Engineer: The target is a BAH domain-containing protein from Pseudomonas: MHQVVERALNVIAAESSEPEYTEAFNAAHAVVVEFGEENLADRLLADIPDSISFRQVARLFDFLAWQTDDNGSAMTRIVERWLVEGTDLRKIQIALNLEVYPFADEHEMYRVLSDVAVSLPQVAGRCQLLISARKSR

The starting nanobody, numbered sequentially like the target, is: DVQLVESGGGLVQAGGSLRLSCAASGFTFSDILSYWGRQAPGKGREWVSGIRDEDGRTAYASSVKGRFTISRDNAKNTLYLQMNNLKPEDTALYYCAKQKKYYDPFSYWGQGTQVTVSS

Analyst: Every structure and every shift in binding here is a computed prediction, unconfirmed by measurement.

Engineer: Does T to K at binder position 58 compromise binding relative to the starting design?

Analyst: No, it is predicted to match it. This CDR2 residue hydrogen bonds to target Y21 backbone to backbone, which lysine does just as threonine does. The starting design remains the template, the best design so far, on which the next change is made.

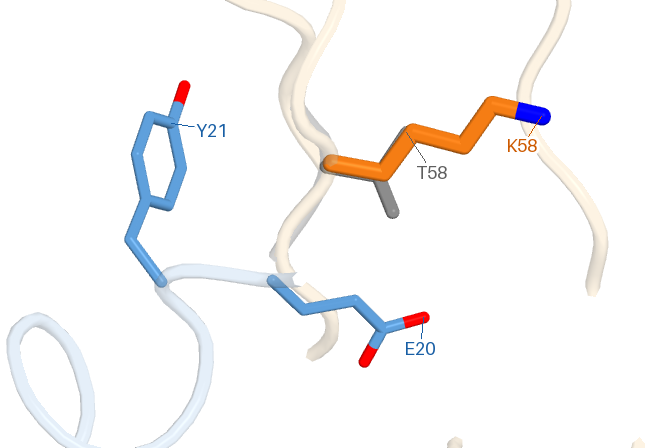
T to K at position 58 beside target E20 and Y21, with the old side chain gray, the new one orange and target residues blue. Here and below, any dashes link polar atoms that lie close in one sampled model; the discussion ignores those that don't recur across predictions.

Engineer: Is Y to K at position 35 an upgrade?

Analyst: Yes, a predicted upgrade. Tyrosine at this CDR1 position hydrogen bonds to target N71. Lysine keeps that bond, lies against target W66 and bonds to its backbone, so a flexible chain with a donor at its tip seems a better fit. Elsewhere, binder R45 gains a salt bridge to target D69. K35 joins the template.

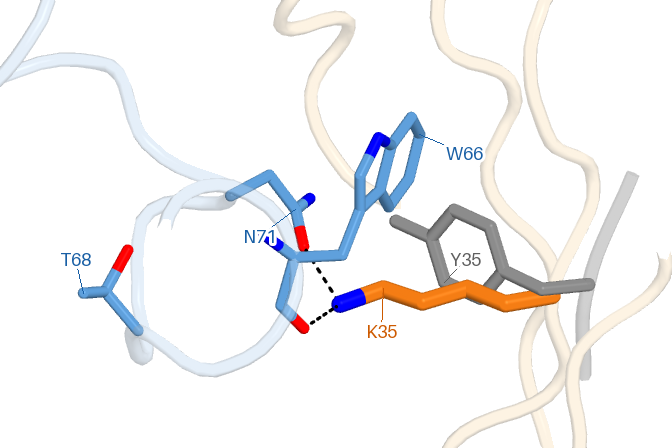
Y to K at position 35, with target W66, T68 and N71.

Engineer: How does binding shift, if at all, with L to I at position 33, D to E at 55 and K to Y at 101?

Analyst: It shifts sharply downward in the prediction. Binder I33 keeps target W66 but loses F25, and E55 in CDR2 gives up aspartate's hydrogen bond to target Y21. In CDR3, the new tyrosine rests on target V100, without lysine's backbone bond and packing with target Y101. Any of these losses could matter, and the template stays.

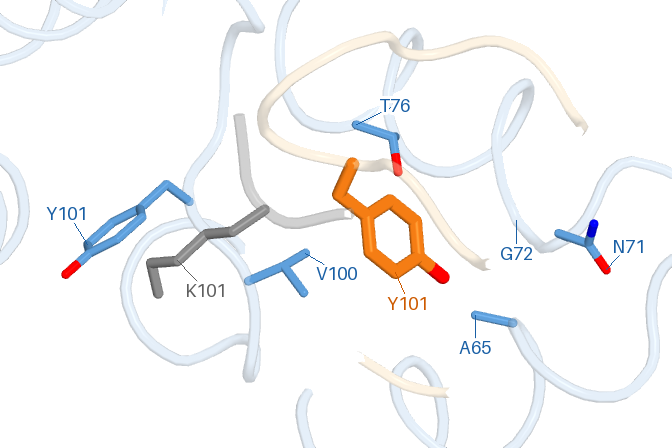
K to Y at position 101, with the old binder laid onto the new pose, near target V100 and Y101.

Engineer: What consequence does P to Y at position 105 have for binding?

Analyst: Essentially none; predicted binding is unchanged. Proline at this CDR3 position has no steady contact, and tyrosine only grazes target S73. The ring apparently finds little to hold, and the template keeps proline.

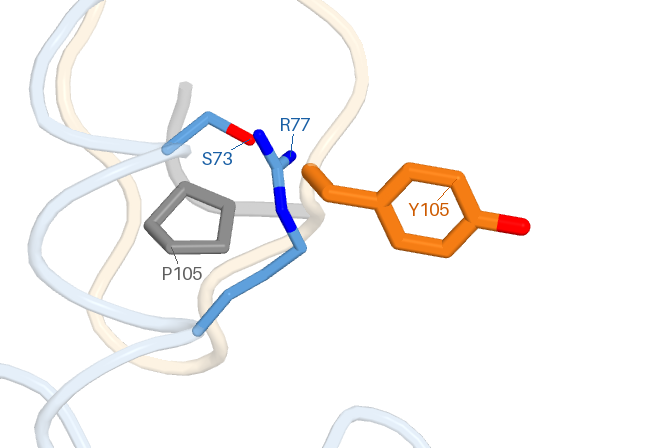
P to Y at position 105, with the old binder laid onto the new pose, near target S73 and R77.

Engineer: Would R to W at position 57, F to E at 106 and S to I at 107 strengthen the grip?

Analyst: No, the predicted grip is far weaker. The variant cannot be placed reliably on the target, so its contacts are unknown. In the template, R57 of CDR2 forms a salt bridge with target E15 and hydrogen bonds to the backbones of E15 and E18, while binder F106 and S107 only brush the surface. Losing arginine is a plausible cause, but this round does not isolate it. None of the changes is kept.

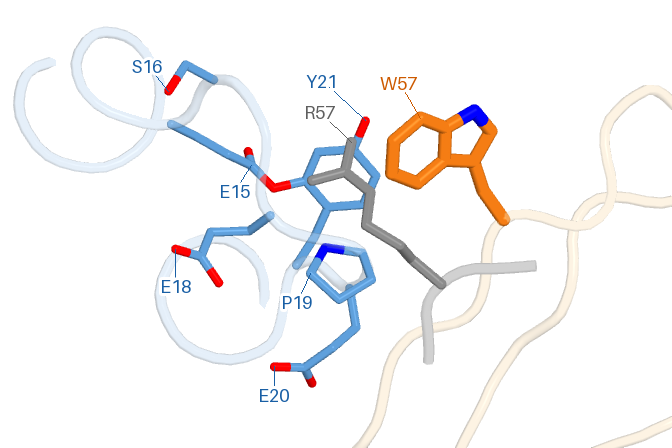
R to W at position 57, with target E15, E18, P19 and Y21.

Engineer: Does L to Y at position 33 compromise binding relative to the template?

Analyst: No, the two are predicted to bind about equally. Both side chains sit against target F25 and W66, and tyrosine's hydroxyl adds no bond to the target. Either seems able to cover this aromatic patch, and leucine stays.

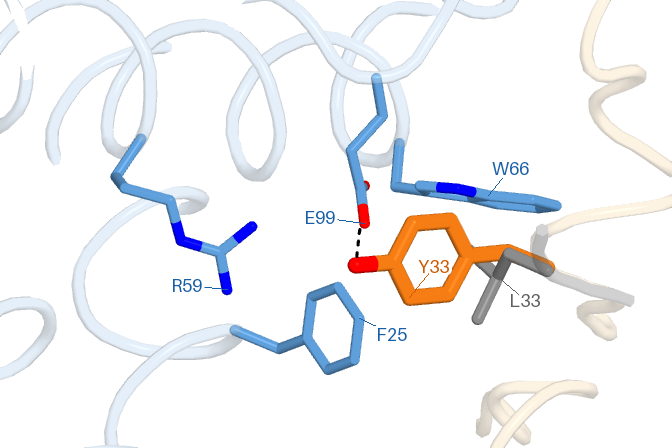
L to Y at position 33, with target F25, R59, W66 and E99.

Engineer: Is I to Y at position 32, with T to I at 58 and F to Y at 106, an upgrade?

Analyst: No, a predicted downgrade. Binder Y32 keeps the packing against target E99 and V100 and adds a hydrogen bond to E99. Binder I58 retains its backbone bond, while Y106 loses a faint contact with target S73. Elsewhere, binder L33 leaves target F25, and binder Q99 trades its bond to target W66 and contact with V100 for a bond to the N71 backbone. Those losses may outweigh the gains, though no single change can be blamed. The template stands.

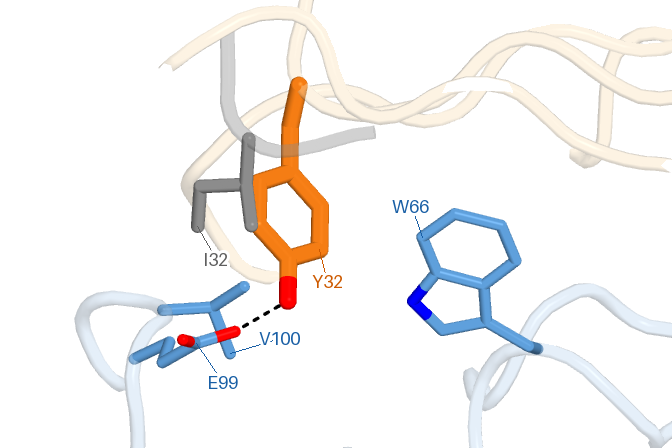
I to Y at position 32, with target W66, E99 and V100.

Engineer: Can you tell me how binding shifts, if at all, with R to A at position 57?

Analyst: It is predicted to shift downward. Alanine still touches target P19 and Y21, but the salt bridge to E15 and the hydrogen bonds to E15, E18 and Y21 disappear. Because this change comes alone, it suggests that arginine's reach and charged tip matter along this acidic stretch. R57 stays.

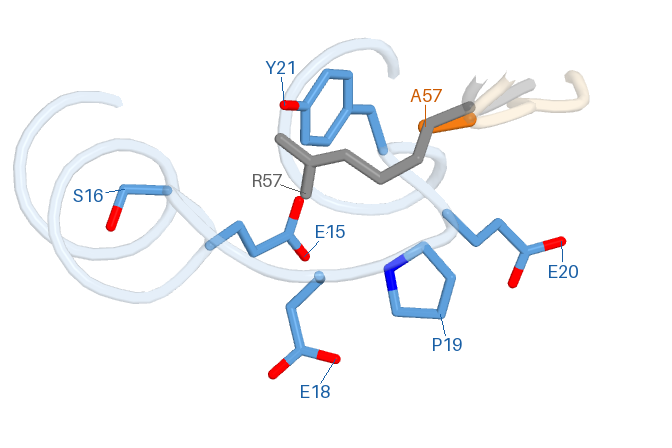
R to A at position 57, with target E15, E18, P19 and Y21.

Engineer: What does K to R at position 101 do to binding?

Analyst: Predicted binding is about unchanged. Arginine preserves the backbone bond and packing with target Y101, as another long, basic residue might be expected to. Its added hydrogen bond to the backbone of target E99 brings no evident benefit, so the template keeps lysine.

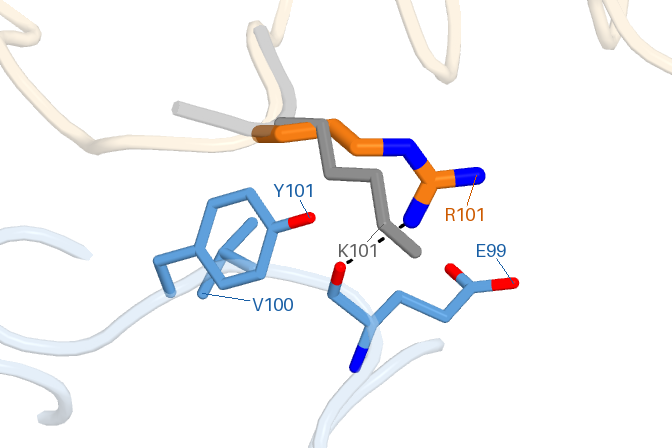
K to R at position 101, with target E99, V100 and Y101.

Engineer: Would S to P at position 30 strengthen how the binder grips the target?

Analyst: No, modelled binding stays roughly where it was. Neither residue makes a lasting target contact from this part of CDR1, and the loop seems to tolerate the stiffer proline. Serine remains.

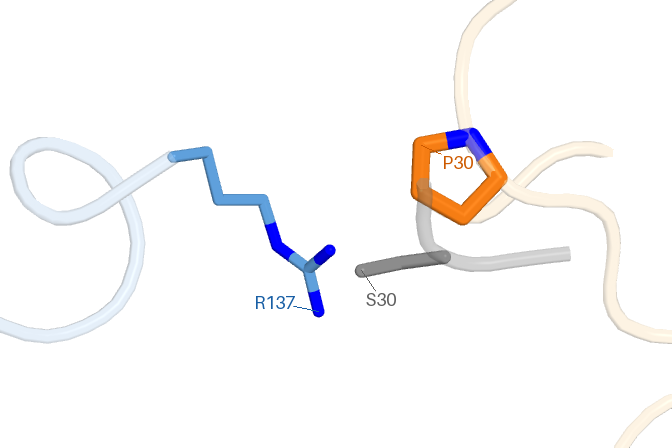
S to P at position 30, with target R137.

Engineer: Do L to W at position 33, Q to R at 99 and P to G at 105 compromise binding?

Analyst: No, they are a predicted improvement. Where leucine meets target F25 and W66, tryptophan meets Y21, F63 and W66, plausibly because its broad ring suits an aromatic cluster. In CDR3, R99 keeps glutamine's packing against target W66 and V100 but hydrogen bonds to the N71 backbone instead of W66. Binder G105, like proline, has no steady contact. The credit cannot be divided, and all three enter the template.

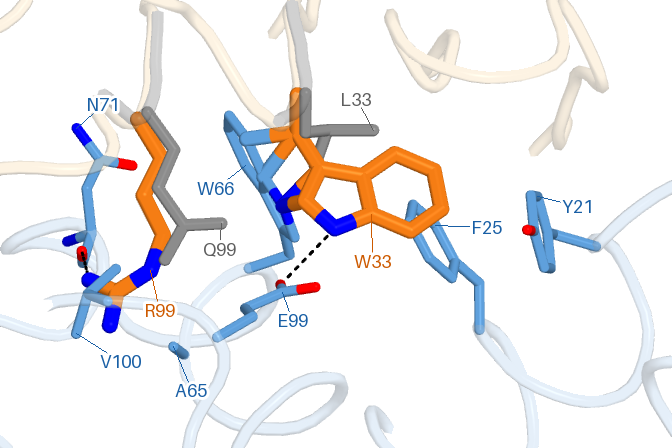
Q to R at position 99 and L to W at position 33, with target Y21, F25, W66, N71 and V100.

Engineer: Is R to K at position 99 an upgrade?

Analyst: Yes, the prediction makes it an upgrade. Lysine keeps the bond to the target N71 backbone and the contact with V100, while dropping the contact with W66. Its smaller tip may fit more easily, but the contacts alone do not explain the gain. K99 is carried forward.

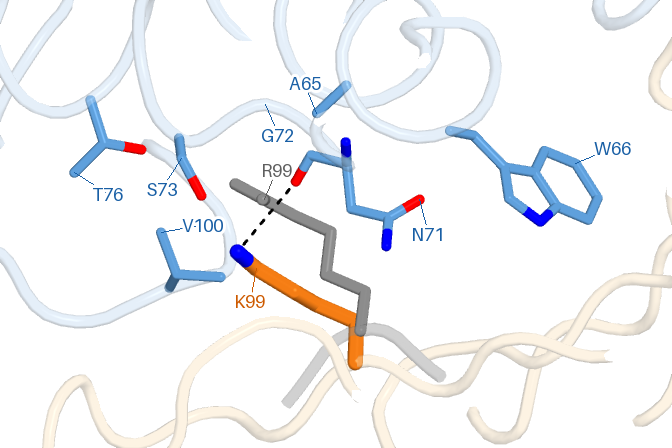
R to K at position 99, with target W66, N71 and V100.

Engineer: How does binding shift, if at all, with T to V at position 58, D to E at 104 and S to D at 107?

Analyst: It doesn't shift appreciably in the prediction. Binder V58 keeps the backbone bond to target Y21 and adds contact with E20. Binder E104 loses a light touch on target A104, and binder D107 loses the hydrogen bonds that serine makes in this template to target D70 and N71. These effects may be small or may cancel. The template is unchanged.

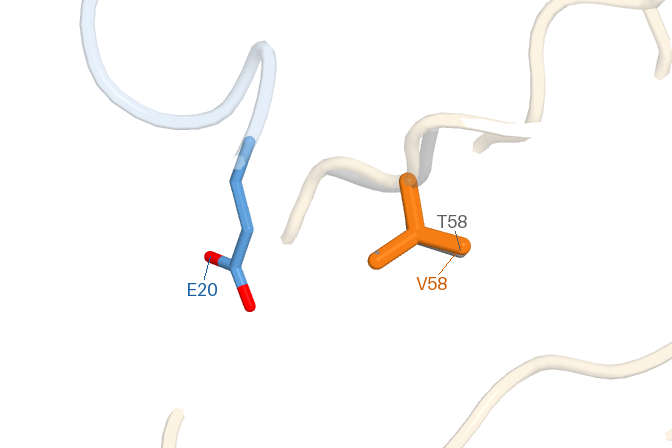
T to V at position 58, with target E20.

Engineer: What consequence does I to L at position 51 have?

Analyst: Predicted binding becomes far weaker. Isoleucine in CDR2 only skims target W66, and leucine has no steady contact, which hardly explains so large a drop. However, binder S34, K35 and W47 lose hydrogen bonds to target W66, T68 and Q67, respectively. Isoleucine's shape may support that network indirectly, and it stays in the template.

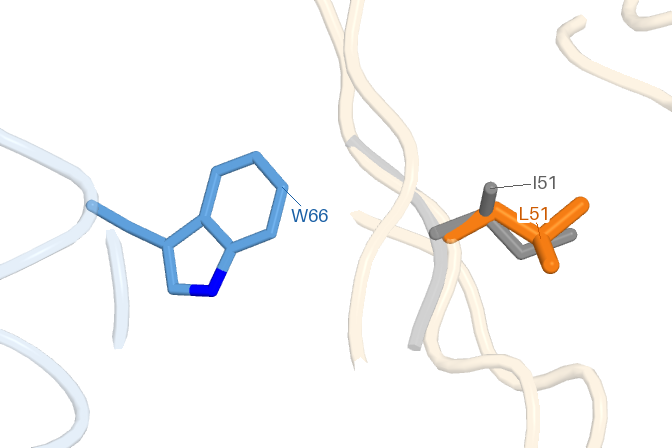
I to L at position 51, with target W66.

Engineer: Would W to Y at position 33, R to N at 52 and Y to Q at 103 strengthen the grip?

Analyst: No, they are predicted to weaken it greatly. Binder W33 lies against target W66 and N71 in this template, whereas tyrosine meets F25 and W66. Binder N52 hydrogen bonds to target Y21 but lacks arginine's salt bridge to target E99 and its contact with W66. Position 103 moves from target A104 to V100. Both the smaller ring and the lost charge could contribute, and nothing is kept.

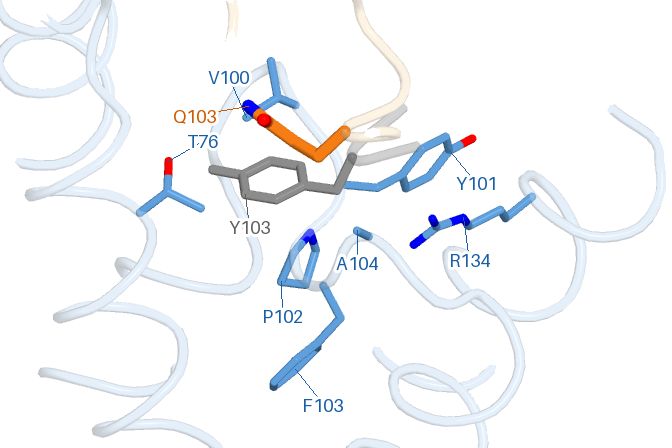
Y to Q at position 103, with target V100, Y101 and A104.

Engineer: Do I to V at position 51, R to N at 57 and K to I at 101 compromise binding?

Analyst: Yes, severely, according to the prediction. Binder V51 loses the slight contact with target W66. Binder N57 still bonds to the target E18 backbone but, being shorter and neutral, loses E15. Binder I101 holds target Y101 and drops the bond that lysine now makes to the target E99 backbone. Earlier single changes make positions 51 and 57 likely contributors. The template stays.

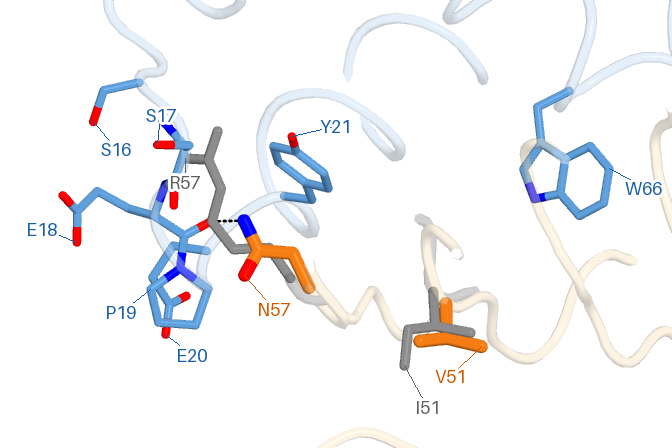
R to N at position 57 and I to V at position 51, with target E18, P19, Y21 and W66.

Engineer: Is W to M at position 33 an upgrade?

Analyst: No, a large predicted downgrade. Methionine touches target Y21, F25 and W66 but loses N71, and binder S34, K35 and W47 again lose bonds to target W66, T68 and Q67. In this template, tryptophan's rigid bulk may hold an arrangement that a flexible chain cannot. W33 stays.

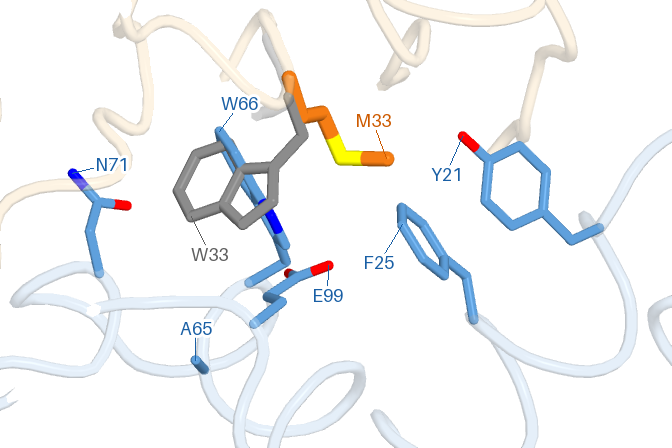
W to M at position 33, with target Y21, F25, W66 and N71.

Engineer: How does binding shift, if at all, with A to N at position 59?

Analyst: It shifts steeply downward in the prediction. This CDR2 alanine nestles among target Y21, F25 and W66. Asparagine keeps the first two but loses W66, and the same bonds from binder S34, K35 and W47 disappear. A larger, polar side chain probably fits poorly among these rings, and alanine remains.

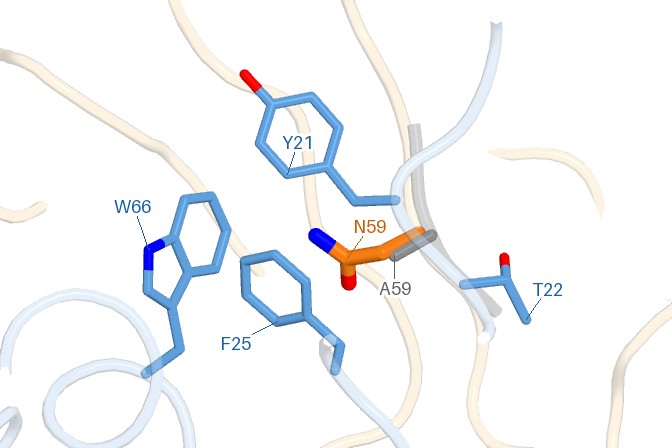
A to N at position 59, with target Y21, T22, F25 and W66.

Engineer: Which design comes out best overall?

Analyst: The template carrying L to W at position 33, Y to K at 35, Q to K at 99 and P to G at 105. It is predicted to bind far better than the start, with a confidently modelled interface: DVQLVESGGGLVQAGGSLRLSCAASGFTFSDIWSKWGRQAPGKGREWVSGIRDEDGRTAYASSVKGRFTISRDNAKNTLYLQMNNLKPEDTALYYCAKKKKYYDGFSYWGQGTQVTVSS

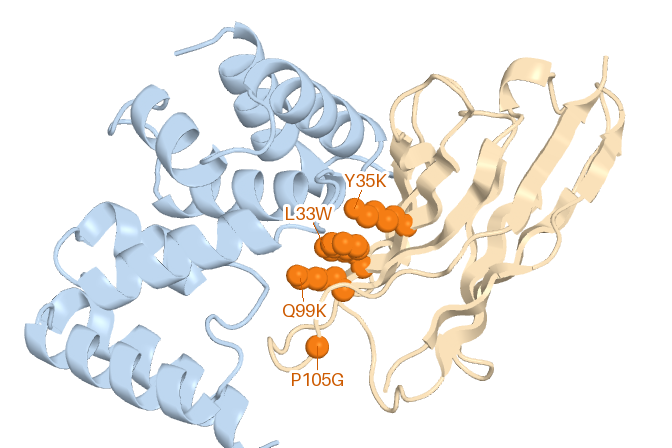
The whole final complex, with the target pale blue, the binder pale orange and side chains that differ from the start as orange spheres.

Engineer: What does this target want from a binder?

Analyst: Around target W66 and N71, the predictions favor tryptophan at binder position 33, with lysines at 35 and 99 donating hydrogen bonds to the target backbone. They favor isoleucine at 51 and a small alanine at 59, apparently to preserve the bonds from binder S34, K35 and W47 to target W66 through Q67 and T68.

They also favor a long, positive arginine at 57 for target E15 and the nearby backbone. Binder R52 pairs with target E99, though its contribution is never isolated, and either lysine or arginine at 101 serves against target Y101.

Positions 30, 58 and 105 look more tolerant, making little contact or bonding through the backbone. The predictions argue against removing the charge at 57, replacing the ring at 33 with a flexible chain, placing a larger polar residue at 59, or assuming that a swap as mild as I to L at position 51 is harmless.